# Designing a minibinder against an endolysin

This endolysin site offers a binder little continuous hydrophobic surface. It consists largely of glycine-rich loops and helix ends, where exposed backbone and charged side chains are interspersed with a few nonpolar patches. The problem is to replace the water around those polar groups with partners that fit as well. All structures here are modeled, so every effect on binding is a prediction rather than a measurement.

Target sequence: MSKTTSNAGLNLIKGFEGKRLNAYDDGVGVWTIGFGTIKYPNGVRVKKGDTCTEQQAETYLKNDLTKFEVAINKLVKVPLTQNQFDALASFTYNLGETNLANSTLLKKLNKSDYQGAADQFLVWNKAGGKVMKGLVRRREAERALFLKK

Starting 93-residue minibinder: SLRELRASLKRKIEVAKEAILEDVEDEAKRREIEATFDRAAELIPYLTPEELRTANEAFSAPSFEGKGGQLLKRELWKDAKELVAKVEARLAQ

This is the structural model for those sequences.
Amino acid sequence: MSKTTSNAGLNLIKGFEGKRLNAYDDGVGVWTIGFGTIKYPNGVRVKKGDTCTEQQAETYLKNDLTKFEVAINKLVKVPLTQNQFDALASFTYNLGETNLANSTLLKKLNKSDYQGAADQFLVWNKAGGKVMKGLVRRREAERALFLKK
Amino acid sequence: SLRELRASLKRKIEVAKEAILEDVEDEAKRREIEATFDRAAELIPYLTPEELRTANEAFSAPSFEGKGGQLLKRELWKDAKELVAKVEARLAQ
Repeated sequence: MSKTTSNAGLNLIKGFEGKRLNAYDDGVGVWTIGFGTIKYPNGVRVKKGDTCTEQQAETYLKNDLTKFEVAINKLVKVPLTQNQFDALASFTYNLGETNLANSTLLKKLNKSDYQGAADQFLVWNKAGGKVMKGLVRRREAERALFLKK
Repeated sequence: SLRELRASLKRKIEVAKEAILEDVEDEAKRREIEATFDRAAELIPYLTPEELRTANEAFSAPSFEGKGGQLLKRELWKDAKELVAKVEARLAQ
């Protein structure tokens, strides 16, 4: 059955992505708002000077998650609990569907090796070739959620 | 080999450039990014072997998707600028 991200998954993502209610430049000229939104649900890009409410930021996050949820539901061939789905949603939102598709995590998961898949979250802790403390912490939280009953 | 590392880095720099430009609309910003990455690629032959290995690791990104991809784009933009500045300063000496 197709799943969508529950509040547990949303709260995990929101905790790591941070919240900005005034649009900001991401450092490379991409205007960003909310929990990392660059395009609104209607397809219009975020622009300098845009603002949003907390409720809007969450709505945008739910919309932004849709493509990653579709990717998870397509790529995972074994049953998932809601907690497992939410952990994968946080992972895939952060790293993208191509990284999920090519991961050892997915290979192990699709062989029903749930513990092996859980441990594979931990290997995704680098940016630019360097281990990032924030990514280590995030991967550990995602693994914990994946393993939670 | 150094030749393989140079070729690999050139491909990675081009991939990073195209990924970063995908969502940048401002034409002046797009030109700045293009110029910087193109210059970085031109300067690859002047990297020391250690710089070449370090840059290859830094620009190793299988995907720029997701929110981690946005962070990575910012870090690689910074890395490209620093590479160009460092090498150009060295060549000016």

Each mutant is built on, and compared with, the best design so far, which is the baseline. All changes are in the binder.

## Glu25→Ser/Arg74→Ala

Predicted binding is unchanged with Glu25→Ser/Arg74→Ala. Binder loop residue 25 gives up its salt bridge to target Arg45, and residue 74 in helix 4 stops resting on target Gly27. Neither long side chain seems essential here, and the starting design remains the baseline.

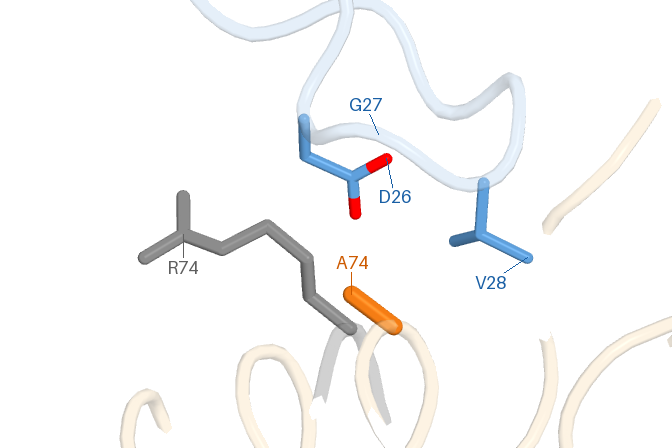
Arg74→Ala near target Asp26, Gly27 and Val28, with the old side chain in gray, the new one in orange and target residues in blue. Here and below, any dashes link polar atoms that lie close in one sampled model; a bond that most other predictions lack is treated as absent in the text.

## Asp23→Tyr/Lys29→Arg

Asp23→Tyr/Lys29→Arg improves predicted binding. In the binder loop, Tyr23 lies against target Val30, Ile38 and Arg45 as the aspartate did, but trades a salt bridge to Arg45 for a hydrogen bond involving backbone. A ring plausibly covers this partly nonpolar patch better than a carboxylate. On binder helix 2, Arg29 stays against target Val28 and adds a salt bridge to target Asp25. Either change could be responsible, and both enter the baseline.

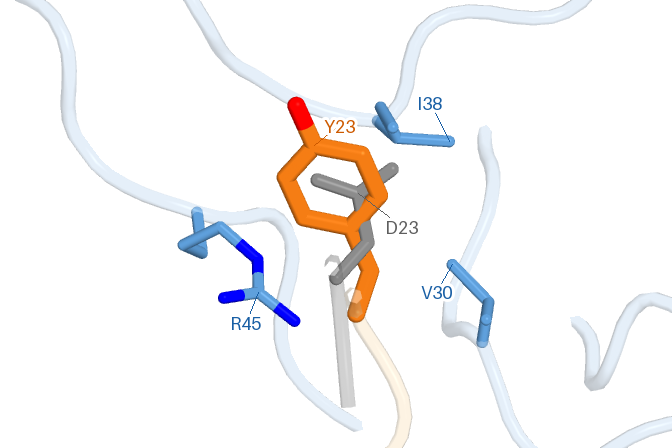
Asp23→Tyr beside target Val30, Ile38 and Arg45.

## Ser63→Asn/Lys67→Arg

With Ser63→Asn/Lys67→Arg, predicted binding stays about level. Binder loop residue 63 goes from touching target Thr98 to hydrogen bonding with Asn99. In helix 4, Arg67 leaves the lysine's contacts with target Asp64 and Phe68 and forms a salt bridge to Glu17. Binder Gln70 and Leu71 lose packing, which may offset these gains. Neither change is kept.

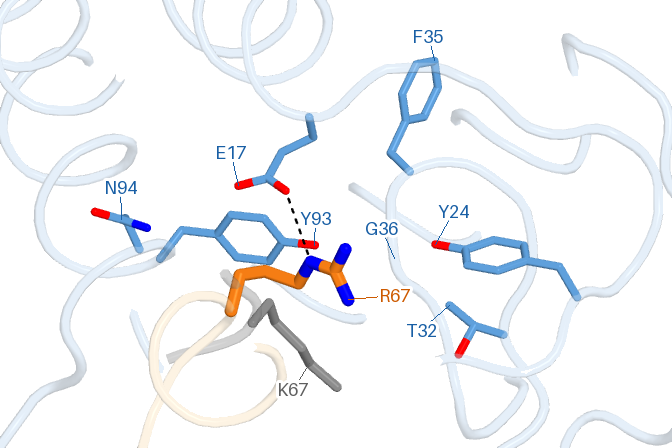
Lys67→Arg among target Glu17, Gly36, Tyr93 and Asn94.

## Ala58→Gly

Ala58→Gly makes no real difference to predicted binding. Either residue, on binder helix 3, only grazes target Gly128 and Gly129, so the methyl group probably contributes little. The baseline keeps alanine.

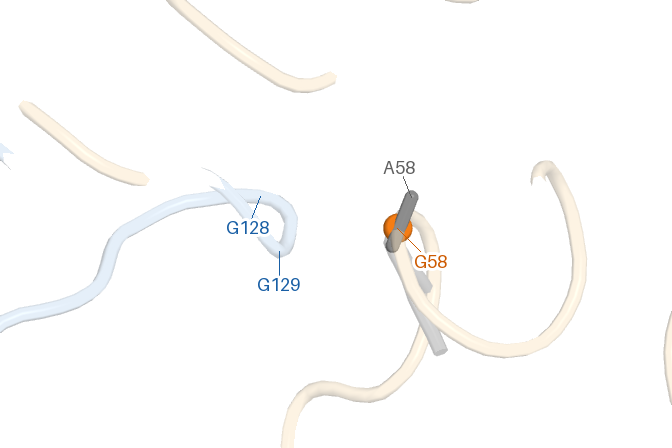
Ala58→Gly opposite target Gly128 and Gly129.

## Ala58→Asp/Glu65→Gln

Predicted binding falls sharply with Ala58→Asp/Glu65→Gln. Binder Asp58 remains peripheral. Loop residue Gln65 keeps a hydrogen bond to target Thr98 but loses the glutamate's bonds to the backbone of Glu97 and Thr98. Those residues begin a target helix, where free backbone NH groups generally welcome a carboxylate. Losing that cap is a plausible cause, although Asp58 may share the blame. The pair is dropped.

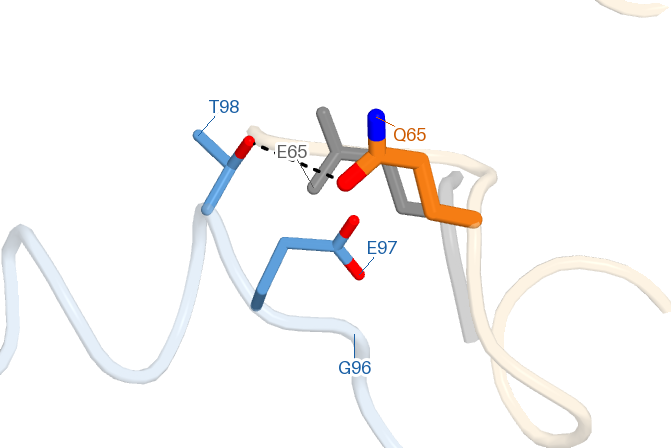
Glu65→Gln at target Gly96, Glu97 and Thr98.

## Lys73→Met

Lys73→Met leaves predicted binding where it was. Methionine on binder helix 4 lies against target Val28, as the lysine did. Binder Val24 and Lys67 gain contacts while Ile20 and Tyr23 lose some, suggesting a rearrangement with no net benefit. Lysine stays.

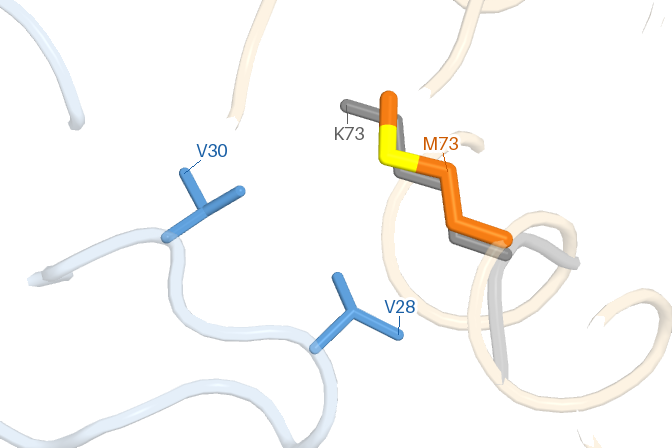
Lys73→Met near target Val28 and Val30.

## Glu65→Lys

Glu65→Lys greatly reduces predicted binding, and the mutant cannot be placed reliably on the target. Reversing the charge might look attractive, since binder Glu65 sits close to target Glu97. But lysine cannot accept hydrogen bonds from the helix backbone, and those bonds seem to outweigh the repulsion. The change is rejected.

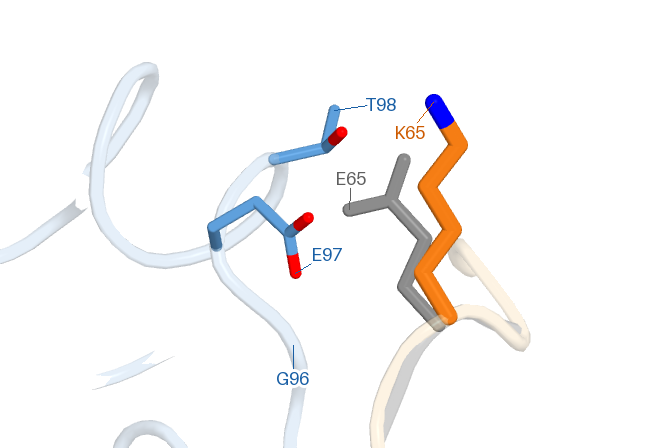
Glu65→Lys by target Gly96, Glu97 and Thr98.

## Ile13→Phe/Ala55→Met/Lys67→Arg

Predicted binding improves with Ile13→Phe/Ala55→Met/Lys67→Arg. Binder Arg67 again forms a salt bridge to target Glu17, packs against Gly36 and Tyr93, and keeps the backbone bond to Tyr93. This time it also hydrogen bonds to target Tyr24 and the Asn94 backbone.

Positions 13 and 55, in binder helices 1 and 3, make no lasting target contact before or after, though larger side chains could adjust the binder's own packing. Arginine brought no gain alongside Asn63, so it cannot take sole credit. All three changes are carried forward.

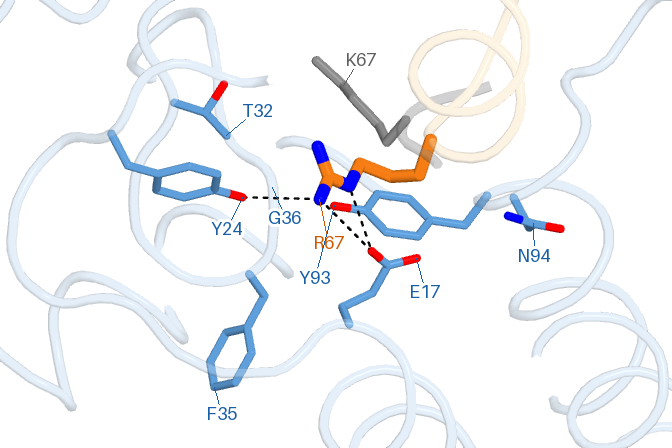
Lys67→Arg with target Glu17, Tyr24, Gly36, Tyr93 and Asn94.

## Arg29→Thr/Glu65→Asp

Arg29→Thr/Glu65→Asp brings a large reduction in predicted binding. Binder Thr29 loses the salt bridge to target Asp25 and hardly reaches Val28 and Gly29, while binder Ile20 also comes off Val28. Asp65 preserves the hydrogen bonds to target Glu97 and Thr98. The contacts therefore point toward position 29, though the shorter acid may also cost something. Both are discarded.

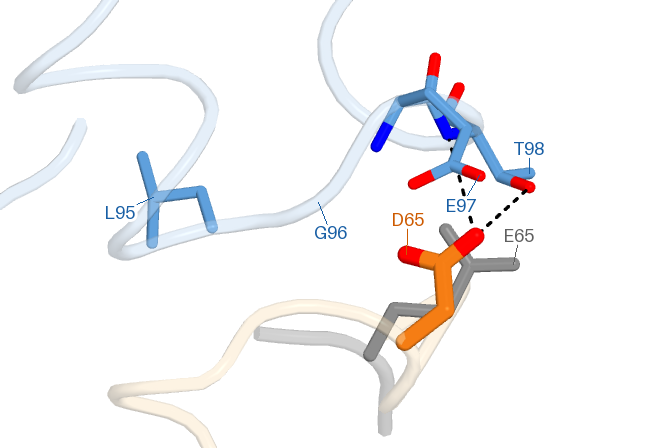
Glu65→Asp alongside target Leu95, Gly96, Glu97 and Thr98.

## Glu65→Ser

Glu65→Ser reduces predicted binding. The binder's serine only brushes target Asn94 through Glu97, and the glutamate's hydrogen bonds are gone. Relieving the repulsion with Glu97 apparently does not pay for an uncapped helix, so glutamate stays.

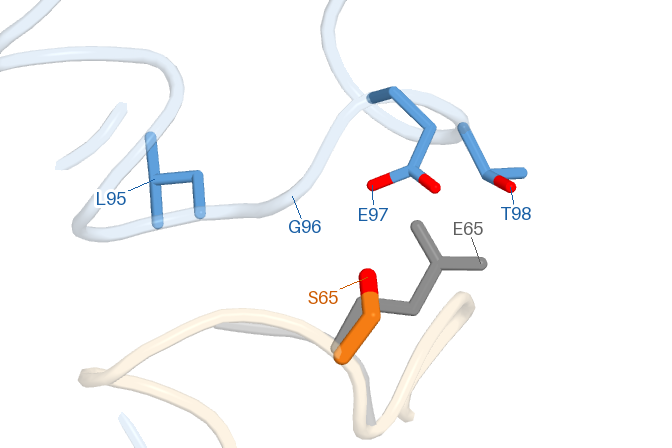
Glu65→Ser facing target Leu95, Gly96, Glu97 and Thr98.

## Val24→Ile

Predicted binding is lower with Val24→Ile. Both side chains in this binder loop touch target Val28, but binder Arg29 now loses contact with target Gly29. The extra carbon may crowd a snug spot, although the contacts say little more. Valine is retained.

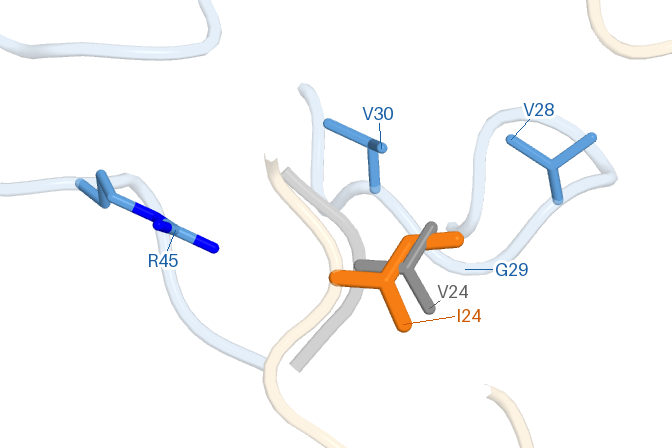
Val24→Ile near target Val28, Gly29 and Val30.

## Ala61→Val

Ala61→Val improves predicted binding and joins the baseline. The contacts do not explain why: neither residue consistently touches the target, and binder Leu71 actually loses contact with target Ala127. A branched side chain might steady the binder loop that carries Glu65, but that is conjecture.

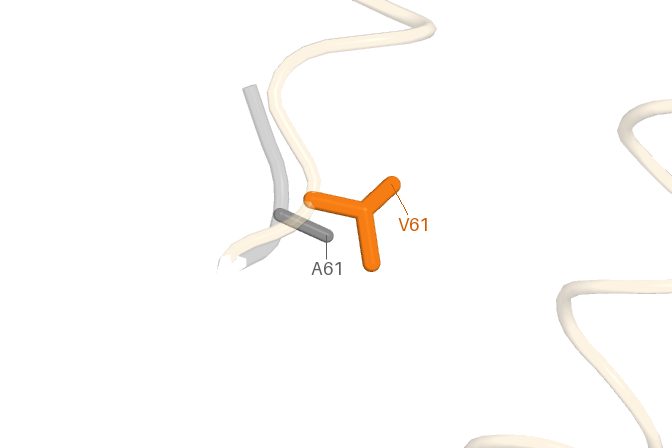
Ala61→Val, with no target residue close enough to be drawn.

## Tyr23→Val/Ser63→Thr/Arg67→Tyr

For Tyr23→Val/Ser63→Thr/Arg67→Tyr, predicted binding is much reduced, and no dependable bound arrangement emerges. Binder Ser63 was marginal at the interface. Valine, however, removes the ring that covered target Val30, Ile38 and Arg45, and tyrosine cannot reproduce the arginine's salt bridge to target Glu17. Either loss could matter, and none of the changes is kept.

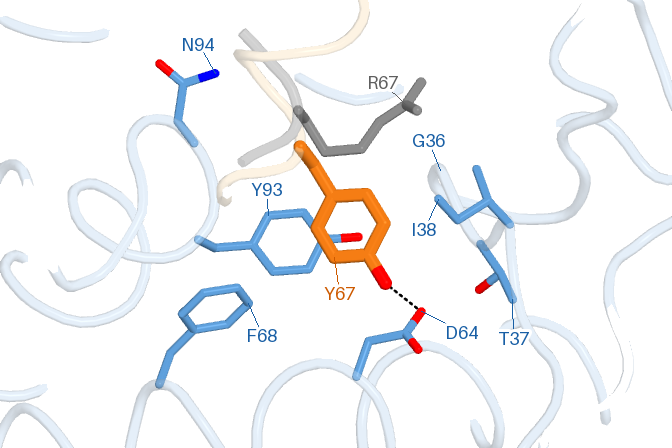
Arg67→Tyr near target Gly36, Asp64, Phe68 and Tyr93.

## Gly69→Leu/Gln70→Arg/Lys73→Trp

Gly69→Leu/Gln70→Arg/Lys73→Trp lowers predicted binding steeply. Each new side chain on binder helix 4 finds a target partner: Leu69 meets Leu95, Trp73 covers Val28 and Val30, and Arg70 reaches Ile38 and the Gly36 backbone in place of the glutamine's bond to Asp26. Yet binder Arg67 loses its salt bridge to target Glu17, and Tyr23 its packing against target Arg45. The added bulk seems to displace more useful interactions, and the baseline stands.

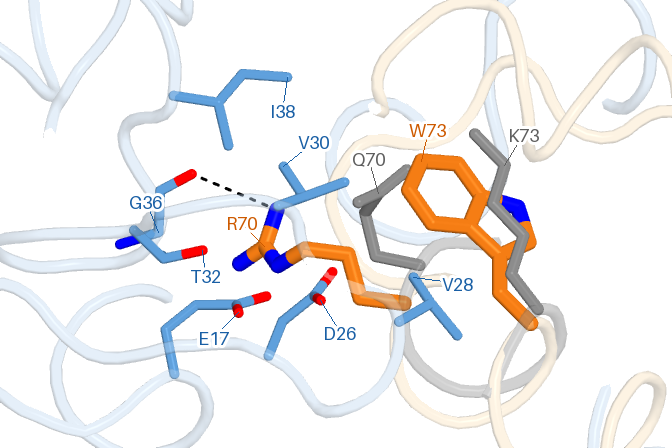
Gln70→Arg and Lys73→Trp among target Asp26, Val28, Val30, Gly36 and Ile38.

## Arg29→Lys/Glu57→Met/Arg74→His

Predicted binding holds steady with Arg29→Lys/Glu57→Met/Arg74→His. Binder Lys29 lacks the salt bridge to target Asp25 but still lies along Val28 and Gly29, suggesting that reach matters more here than the ion pair. Met57 on binder helix 3 stays at the fringe near target Gly129, and His74 preserves the contact with target Gly27. The mutant is not adopted.

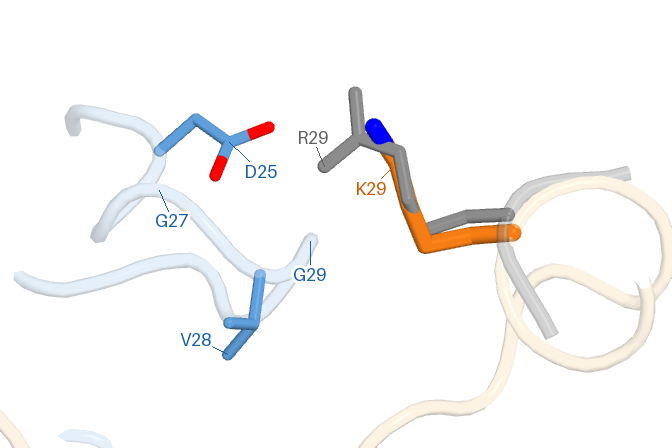
Arg29→Lys beside target Asp25, Val28 and Gly29.

## Glu25→Ile

Glu25→Ile weakens predicted binding and is set aside. The salt bridge to target Arg45 disappears, as does binder Gln70's bond to target Asp26, while binder Asp79 picks up target Lys130. Serine was tolerated here in an earlier double mutant, so the missing charge may not be the whole story. A branched hydrophobe may simply suit this loop poorly.

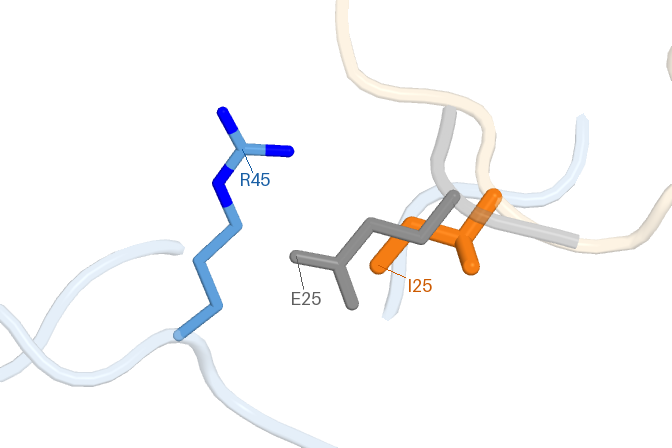
Glu25→Ile next to target Arg45.

## Arg29→Gln/Gln70→Asp/Lys73→Leu

With Arg29→Gln/Gln70→Asp/Lys73→Leu, predicted binding drops heavily, and the binder's placement becomes uncertain. Gln29 cannot form a salt bridge to target Asp25, and Asp70 puts an acid where glutamine bonded to target Asp26. Binder Lys73 only skimmed target Val28. Making the binder more negative opposite an acidic loop is a plausible cause, though no single change is isolated. All three are rejected.

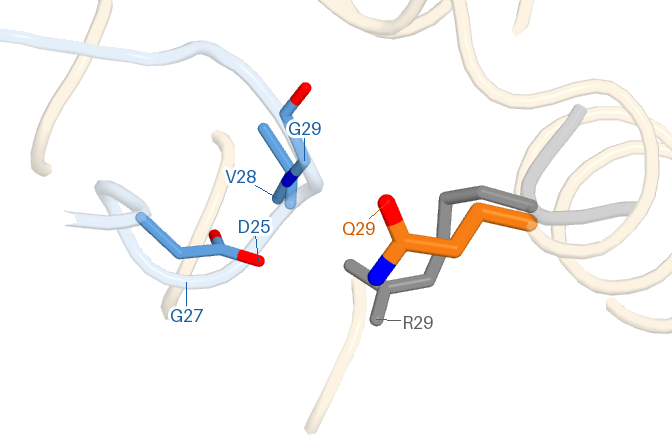
Arg29→Gln overlaid on the baseline's pose, near target Asp25, Gly27, Val28 and Gly29.

## The resulting design

The best design carries Ile13→Phe/Asp23→Tyr/Lys29→Arg/Ala55→Met/Ala61→Val/Lys67→Arg. Its predicted binding is greatly improved over the start, and its interface is modeled with confidence.

Final sequence: SLRELRASLKRKFEVAKEAILEYVEDEARRREIEATFDRAAELIPYLTPEELRTMNEAFSVPSFEGRGGQLLKRELWKDAKELVAKVEARLAQ

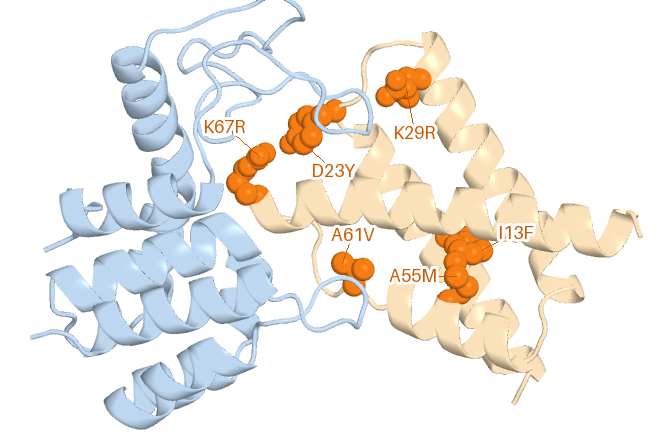
The final complex, with the target in pale blue, the binder in pale orange and side chains that differ from the start as orange spheres.

## What this target wants

The predictions most clearly favor glutamate at binder position 65, capping the target helix at Glu97 and Thr98. Lysine and serine each do worse alone, and glutamine and aspartate do worse in combination with other changes. Nearby, the best design uses Arg67 to engage target Glu17 and Tyr24, while the backbone of Arg67 and Gly68 pairs with target Tyr93 and Asn94.

Around target Val28, the models favor close nonpolar packing from binder Ile20, Val24 and Trp77, with a long basic residue at 29. Tyr23 covers the adjoining target patch of Val30, Ile38 and Arg45, although its benefit is never separated from that of Arg29. Binder position 25 appears to prefer a polar residue, while 74 is permissive. Away from the interface, Val61 helps in the models, and Phe13 and Met55 may contribute.

The predictions argue against isoleucine at binder position 24 or 25. Less directly, they discourage shortening 29, placing an acid opposite target Asp26, or enlarging 69, 70 and 73 together, where new contacts come at the expense of existing ones.